Student: What surface does this minibinder cover on its target, a DUF2507 domain-containing protein from Weissella?

The target sequence is: MAEELAATNGFNAFSLTLLRDRLLPEILQEDQNEITYWAGKSLARGIELHGIADIIRFFFDAGFGTLSIEAQNETEQTWHLTGEIIDMRLYENEQASFDLEAGFLAAQTQAQINYGAEAVWKLAKNKVIITVYTEVPATLPN

The starting binder, 68 residues long, is: DEEEEEEDEEELAARVVERAYELVEEYVKDNDGDDGEETKEEIAEEAEILAEVAFFFLKIRQEIKRAR

Predicted starting complex, target first:
Amino acid sequence: MAEELAATNGFNAFSLTLLRDRLLPEILQEDQNEITYWAGKSLARGIELHGIADIIRFFFDAGFGTLSIEAQNETEQTWHLTGEIIDMRLYENEQASFDLEAGFLAAQTQAQINYGAEAVWKLAKNKVIITVYTEVPATLPN
Amino acid sequence: DEEEEEEDEEELAARVVERAYELVEEYVKDNDGDDGEETKEEIAEEAEILAEVAFFFLKIRQEIKRAR
Repeated sequence: MAEELAATNGFNAFSLTLLRDRLLPEILQEDQNEITYWAGKSLARGIELHGIADIIRFFFDAGFGTLSIEAQNETEQTWHLTGEIIDMRLYENEQASFDLEAGFLAAQTQAQINYGAEAVWKLAKNKVIITVYTEVPATLPN
Repeated sequence: DEEEEEEDEEELAARVVERAYELVEEYVKDNDGDDGEETKEEIAEEAEILAEVAFFFLKIRQEIKRAR
């Protein structure tokens, strides 16, 4: 299911602006952020990825955007999410949420380091900054 | 109690499906096809997928509420 949806070019259910910016806000309302963060974690558990490069490739292939890791400190990772889809979503919806992406990164990090991880996001000029906090000092492999 | 829960879920599910159809139809009309060539069958298929994915999020919402 998730693999087939990710392979559908241009009409991926997880990348559709209809889902992310129209339908989900209407049906989830104030609960959207918490629910989509958890959903991102659930999605990550169904997808086996290895290291930073696989995560970056997945984001690109799934249409979530162009992902880069800017820093990995003792218990903190800093990721930047950019690209045309990000520009479009922010232009069309000032209230666009990126909790799905944050939850995905948190769960992927946790799976690969075997210790707890959580993430938050914030907007900056023309990018989304996602910060992943780890329970213990650990880094993702390349 | 279960009977009431089923009725609420059925009403919500119907509203989600209806809204999914409206959004897909609007999108096809406004963005993909200036001609509107996508068939009713293709619109229905996409709307059903959209609704199915939305139901996944609603299930998560229920799980979160029950865990509290």

Tutor: It covers a largely helical surface, rich in leucine and isoleucine, with charged residues alongside. The binder's second and third helices lie against it. Every structure and outcome we discuss is a computed prediction, not a measurement. Each trial is compared with the best design so far, which we call the reference.

Student: The first trial puts glutamine in place of binder Glu26, which forms a salt bridge from the second helix to target Arg22. What happens?

Tutor: The change is predicted to be tolerated, with no real gain or loss, so the reference stays. Gln26 has no steady target contact, and binder Ile64 loses touch with target Glu34. The salt bridge seems dispensable.

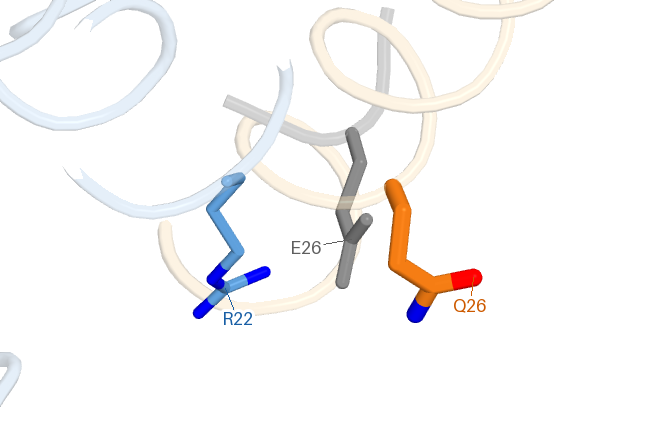
Glutamine in place of binder Glu26 near target Arg22, with the old side chain gray, the new one orange and the target blue. These views use one predicted model apiece and draw its polar contacts as dashes; some don't hold up in repeat predictions, and the text doesn't count them.

Student: What about tyrosine in place of binder Glu46, a third-helix residue with no steady target contact?

Tutor: It comes out behind in the prediction. Tyr46 hydrogen-bonds to the backbone of target Ser15 and rests against Ser15 and Leu18. These added contacts do not explain the setback.

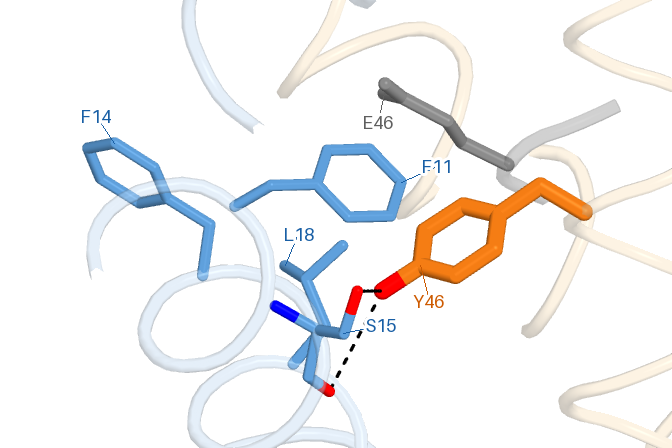
Tyrosine in place of binder Glu46, with target Phe11, Phe14, Ser15 and Leu18.

Student: The binder's Leu23, on the second helix, lies against target Arg22 and the target's own Leu23. How does glutamine fare in its place?

Tutor: It is predicted to be severely damaging, and the binder has no reliable placement on the target. A polar amide is probably a poor substitute for leucine against nonpolar surface.

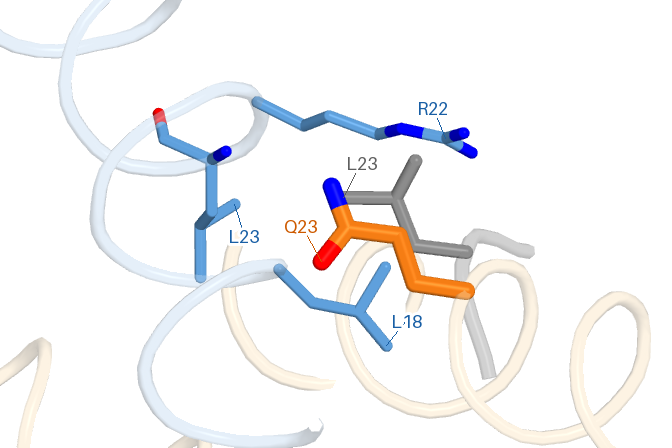
Glutamine in place of binder Leu23, with target Leu18, Arg22 and Leu23.

Student: And phenylalanine in place of that same leucine?

Tutor: That comes out far behind in the prediction, with no dependable bound arrangement. Being hydrophobic is apparently not enough, and the rigid ring may be too bulky.

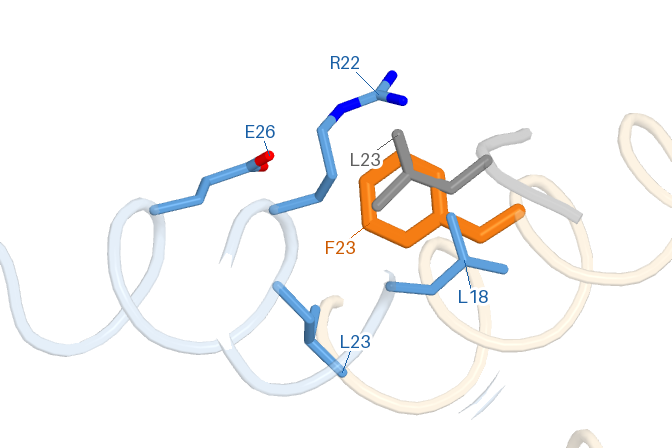
Phenylalanine in place of binder Leu23, with target Leu18, Arg22, Leu23 and Glu26.

Student: Binder Glu63, on the third helix, has no steady target partner. What does leucine do there?

Tutor: The prediction puts it far behind, and the complex becomes uncertain. The contacts offer no explanation, though losing a charge or exposing a greasy side chain might matter.

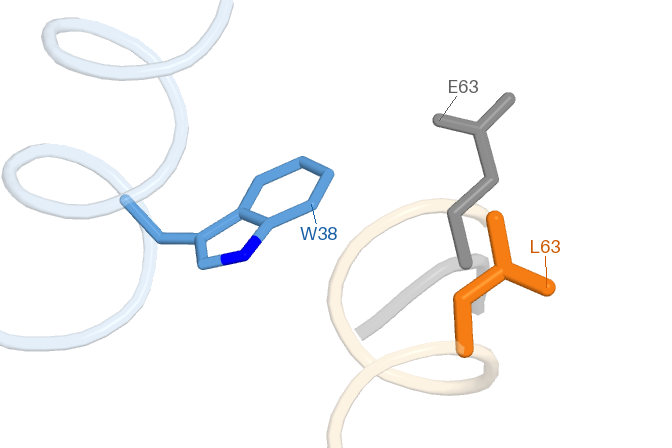
Leucine in place of binder Glu63, with target Trp38.

Student: On the same helix, Ile60 nestles against target Ile35, Trp38 and Ala39. What if alanine takes its place?

Tutor: Alanine is predicted to be highly damaging, leaving no trustworthy docking. Its methyl group probably cannot fill the hydrophobic space that isoleucine occupies.

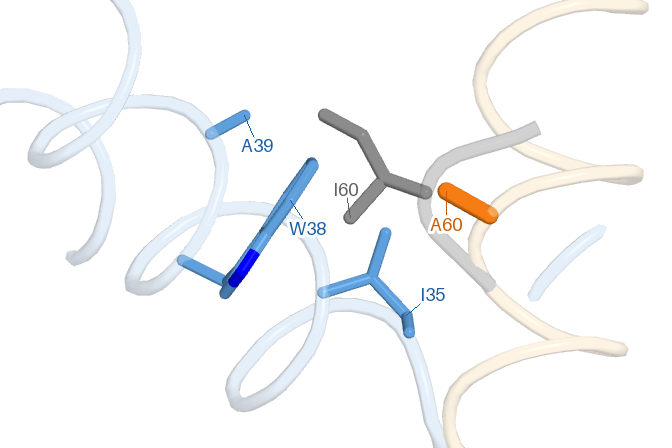
Alanine in place of binder Ile60, with target Ile35, Trp38 and Ala39.

Student: How about valine in place of binder Leu50, which reaches from the third helix to target Leu18, Leu19 and Leu23?

Tutor: Valine comes out behind in the prediction. It keeps only Leu19, and binder Ala54 loses target Leu23, although binder Phe56 picks up target Ser42. The shorter side chain seems unable to span the leucine cluster.

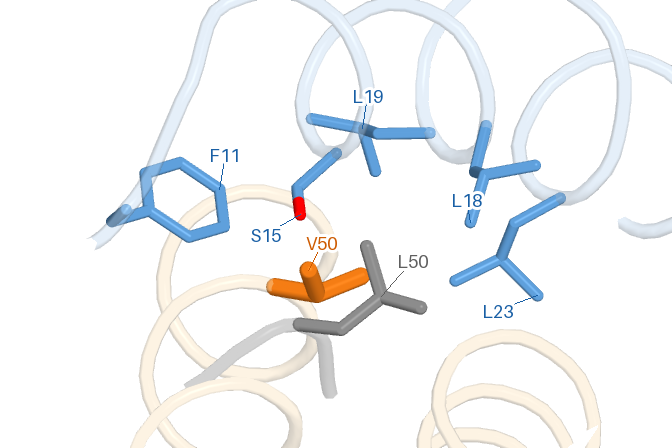
Valine in place of binder Leu50, with target Leu18, Leu19 and Leu23.

Student: Binder Arg61, also on the third helix, hydrogen-bonds to the backbone of target Ile27 and leans on Ile35. What does tyrosine do in its place?

Tutor: It is predicted to be very damaging, and the binder's position is unresolved. A stiff ring probably cannot reproduce the way arginine combines a flexible stalk with a hydrogen-bonding tip.

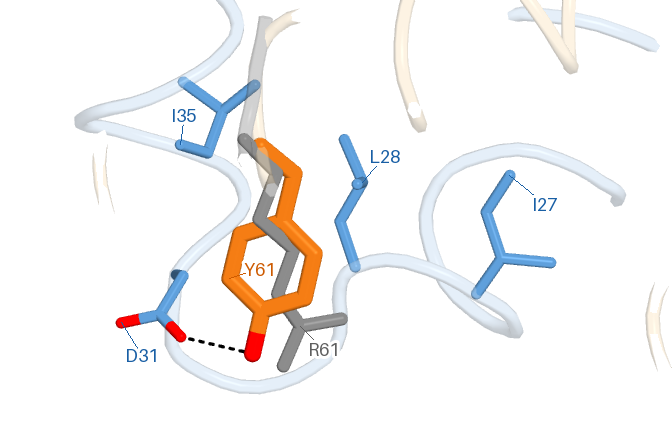
Tyrosine in place of binder Arg61, with target Ile27, Leu28, Asp31 and Ile35.

Student: Nearby, binder Leu58 sits against target Ile27. What about valine there?

Tutor: In the prediction, this trial falls behind. Val58 only grazes target Ile27 and Leu28, while binder Arg61 gains contact with Leu28. Leucine's extra reach likely gives the closer fit.

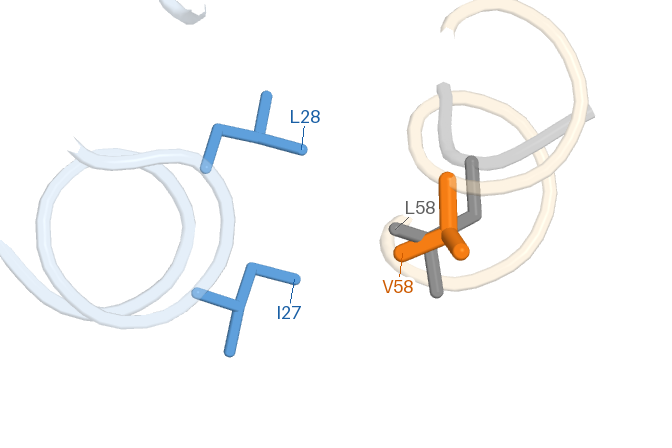
Valine in place of binder Leu58, with target Ile27 and Leu28.

Student: What happens with proline in place of binder Val24, a second-helix residue that just brushes target Leu18?

Tutor: It comes out far behind, with no convincing complex predicted. Proline lacks the backbone hydrogen needed for helical hydrogen bonding, so it may distort the helix.

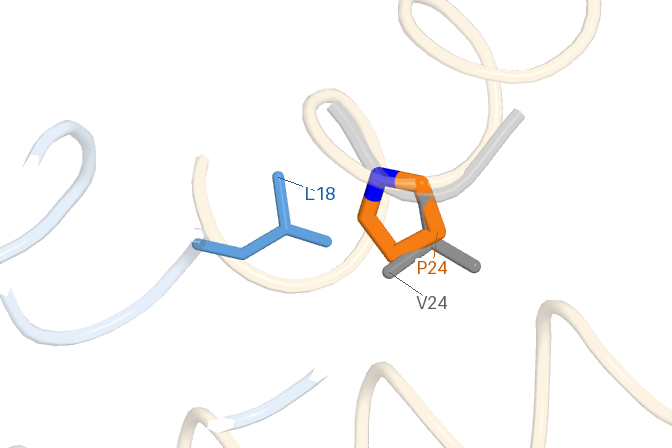
Proline in place of binder Val24, with target Leu18.

Student: And leucine in place of binder Val53, which meets target Leu19 from the third helix?

Tutor: This change is predicted to be advantageous, and the design becomes the reference. Leu53 still meets Leu19, so no new partner explains the gain. Leucine may fit more snugly, and it generally favors helices more than valine does.

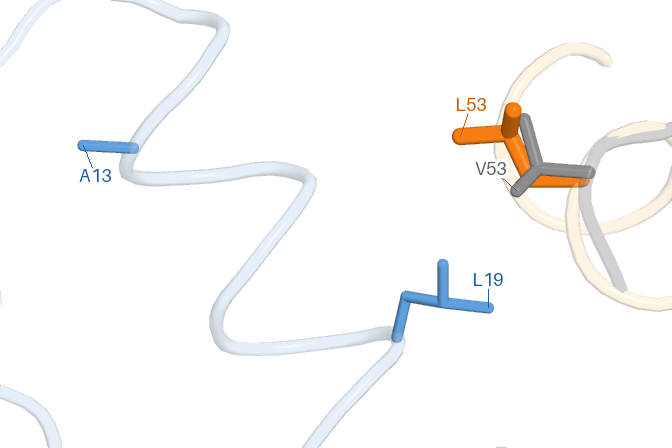
Leucine in place of binder Val53, with target Ala13 and Leu19.

Student: In this reference, binder Glu46 hydrogen-bonds to target Ser15. How does asparagine do in its place?

Tutor: The prediction places it behind. Asn46 touches target Phe11 and gives up the hydrogen bond. Since tyrosine also falls behind, glutamate's charge or flexible reach may suit this position.

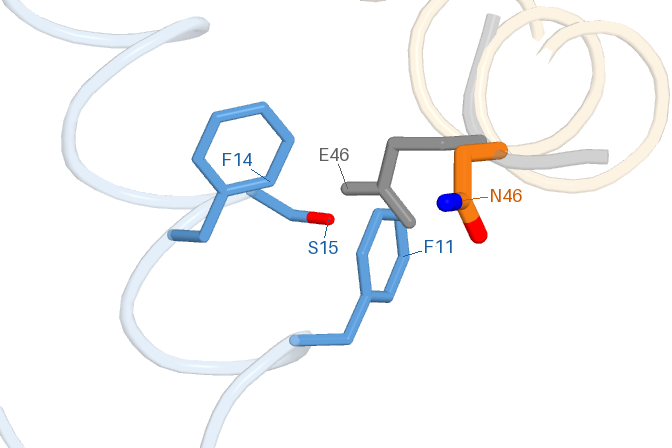
Asparagine in place of binder Glu46, with target Phe11, Phe14 and Ser15.

Student: What about arginine in place of binder Leu23, which still contacts target Arg22 and Leu23?

Tutor: Arginine is predicted to be strongly damaging, with no reliable binding position. It would bring positive charge near target Arg22. Taken with glutamine and phenylalanine, this suggests a site suited to a moderately sized, nonpolar side chain.

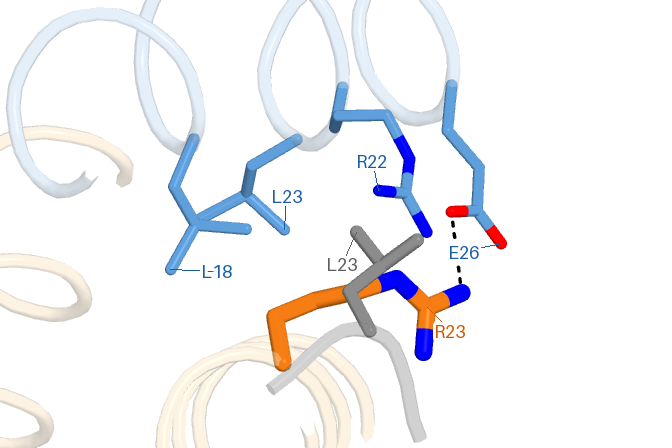
Arginine in place of binder Leu23, with target Leu18, Arg22, Leu23 and Glu26.

Student: With Leu53 present, binder Arg61 rests on target Ile35. How does tyrosine fare in its place in this setting?

Tutor: Again it comes out far behind in the prediction. This time Tyr61 hydrogen-bonds to target Asp31 and lies against Asp31 and Ile35. Those contacts do not account for the loss, but arginine's charge or flexibility may matter in both settings.

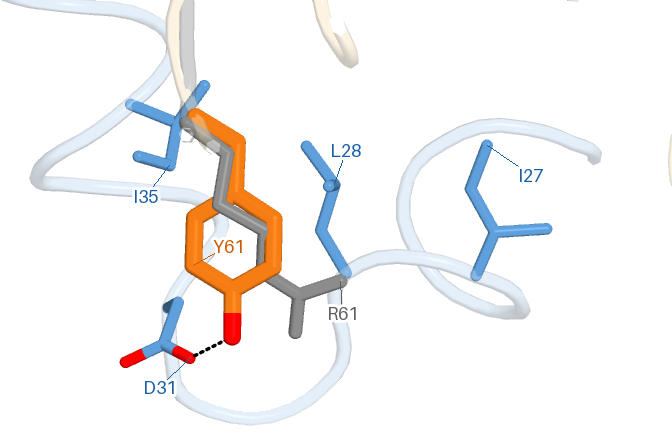
Tyrosine in place of binder Arg61, with target Ile27, Leu28, Asp31 and Ile35.

Student: And phenylalanine in place of binder Leu50, which still spans target Leu18, Leu19 and Leu23?

Tutor: That is predicted to be severely damaging, and the docking becomes uncertain. Valine seems too short here and phenylalanine too bulky, which points to a closely fitted site.

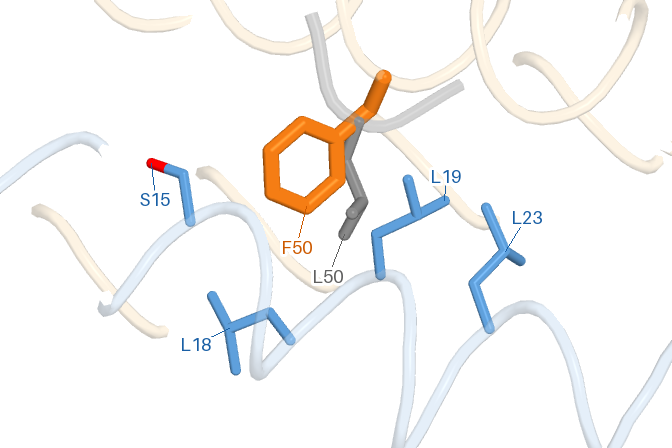
Phenylalanine in place of binder Leu50, with target Ser15, Leu18, Leu19 and Leu23.

Student: Binder Ile64, late in the third helix, touches target Glu34, Ile35 and Trp38. What does valine do there?

Tutor: It comes out ahead in the prediction and is carried into the reference. Val64 keeps Ile35 and Trp38 but no longer touches Glu34. The smaller side chain may preserve the hydrophobic fit without crowding that charged residue.

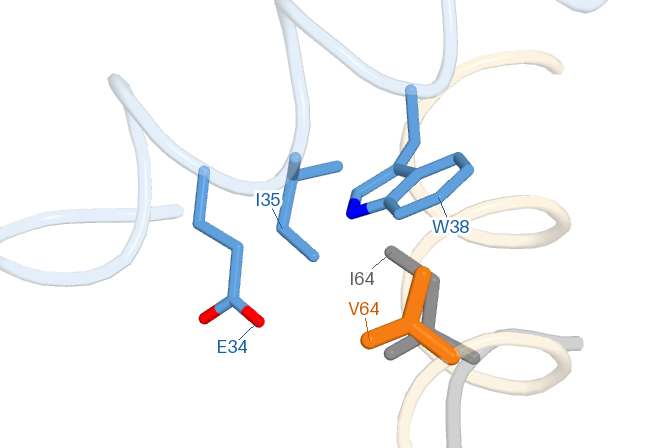
Valine in place of binder Ile64, with target Glu34, Ile35 and Trp38.

Student: Which design is best overall?

Tutor: The one with leucine in place of Val53 and valine in place of Ile64. It comes out far ahead of the start in the prediction, and its interface is modelled with confidence.

Its sequence is: DEEEEEEDEEELAARVVERAYELVEEYVKDNDGDDGEETKEEIAEEAEILAELAFFFLKIRQEVKRAR

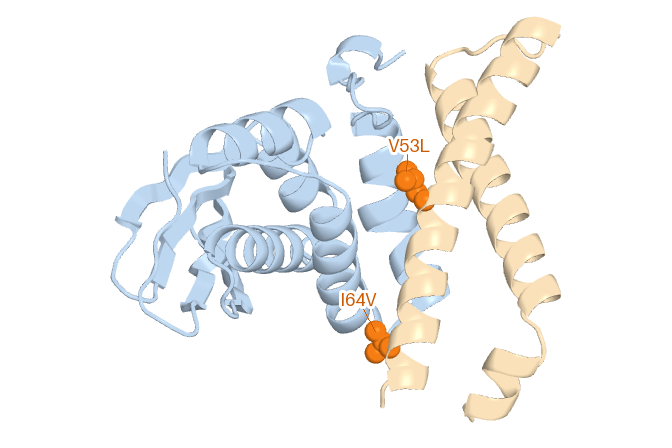
The final complex, with the target pale blue, the binder pale orange and the changed side chains, Leu53 and Val64, as orange spheres.

Student: So what does this target want from a binder?

Tutor: The predictions favor a helical face of carefully sized hydrophobic side chains. That means leucines at binder positions 23, 50 and 53 against the target's cluster of Leu18, Leu19 and Leu23, and leucine at 58 against target Ile27. Beside target Ile35 and Trp38, they favor isoleucine's bulk at 60 and the smaller valine at 64. Binder Phe56 and Phe57 also cover the region around target Ala39, though no trial tests them.

Among polar residues, the predictions favor keeping binder Glu46 and Arg61, which in the final model hydrogen-bond to target Ser15 and the backbone of target Ile27, respectively. The salt bridge from binder Glu26 looks optional, while one from binder Arg68 to target Glu34 is untested.

They argue against phenylalanine at binder positions 23 and 50, tyrosine at 46 and 61, polar residues at 23, and shorter side chains at 50, 58 and 60. They also disfavor proline at 24 and leucine at 63, so even a position with little target contact needs care.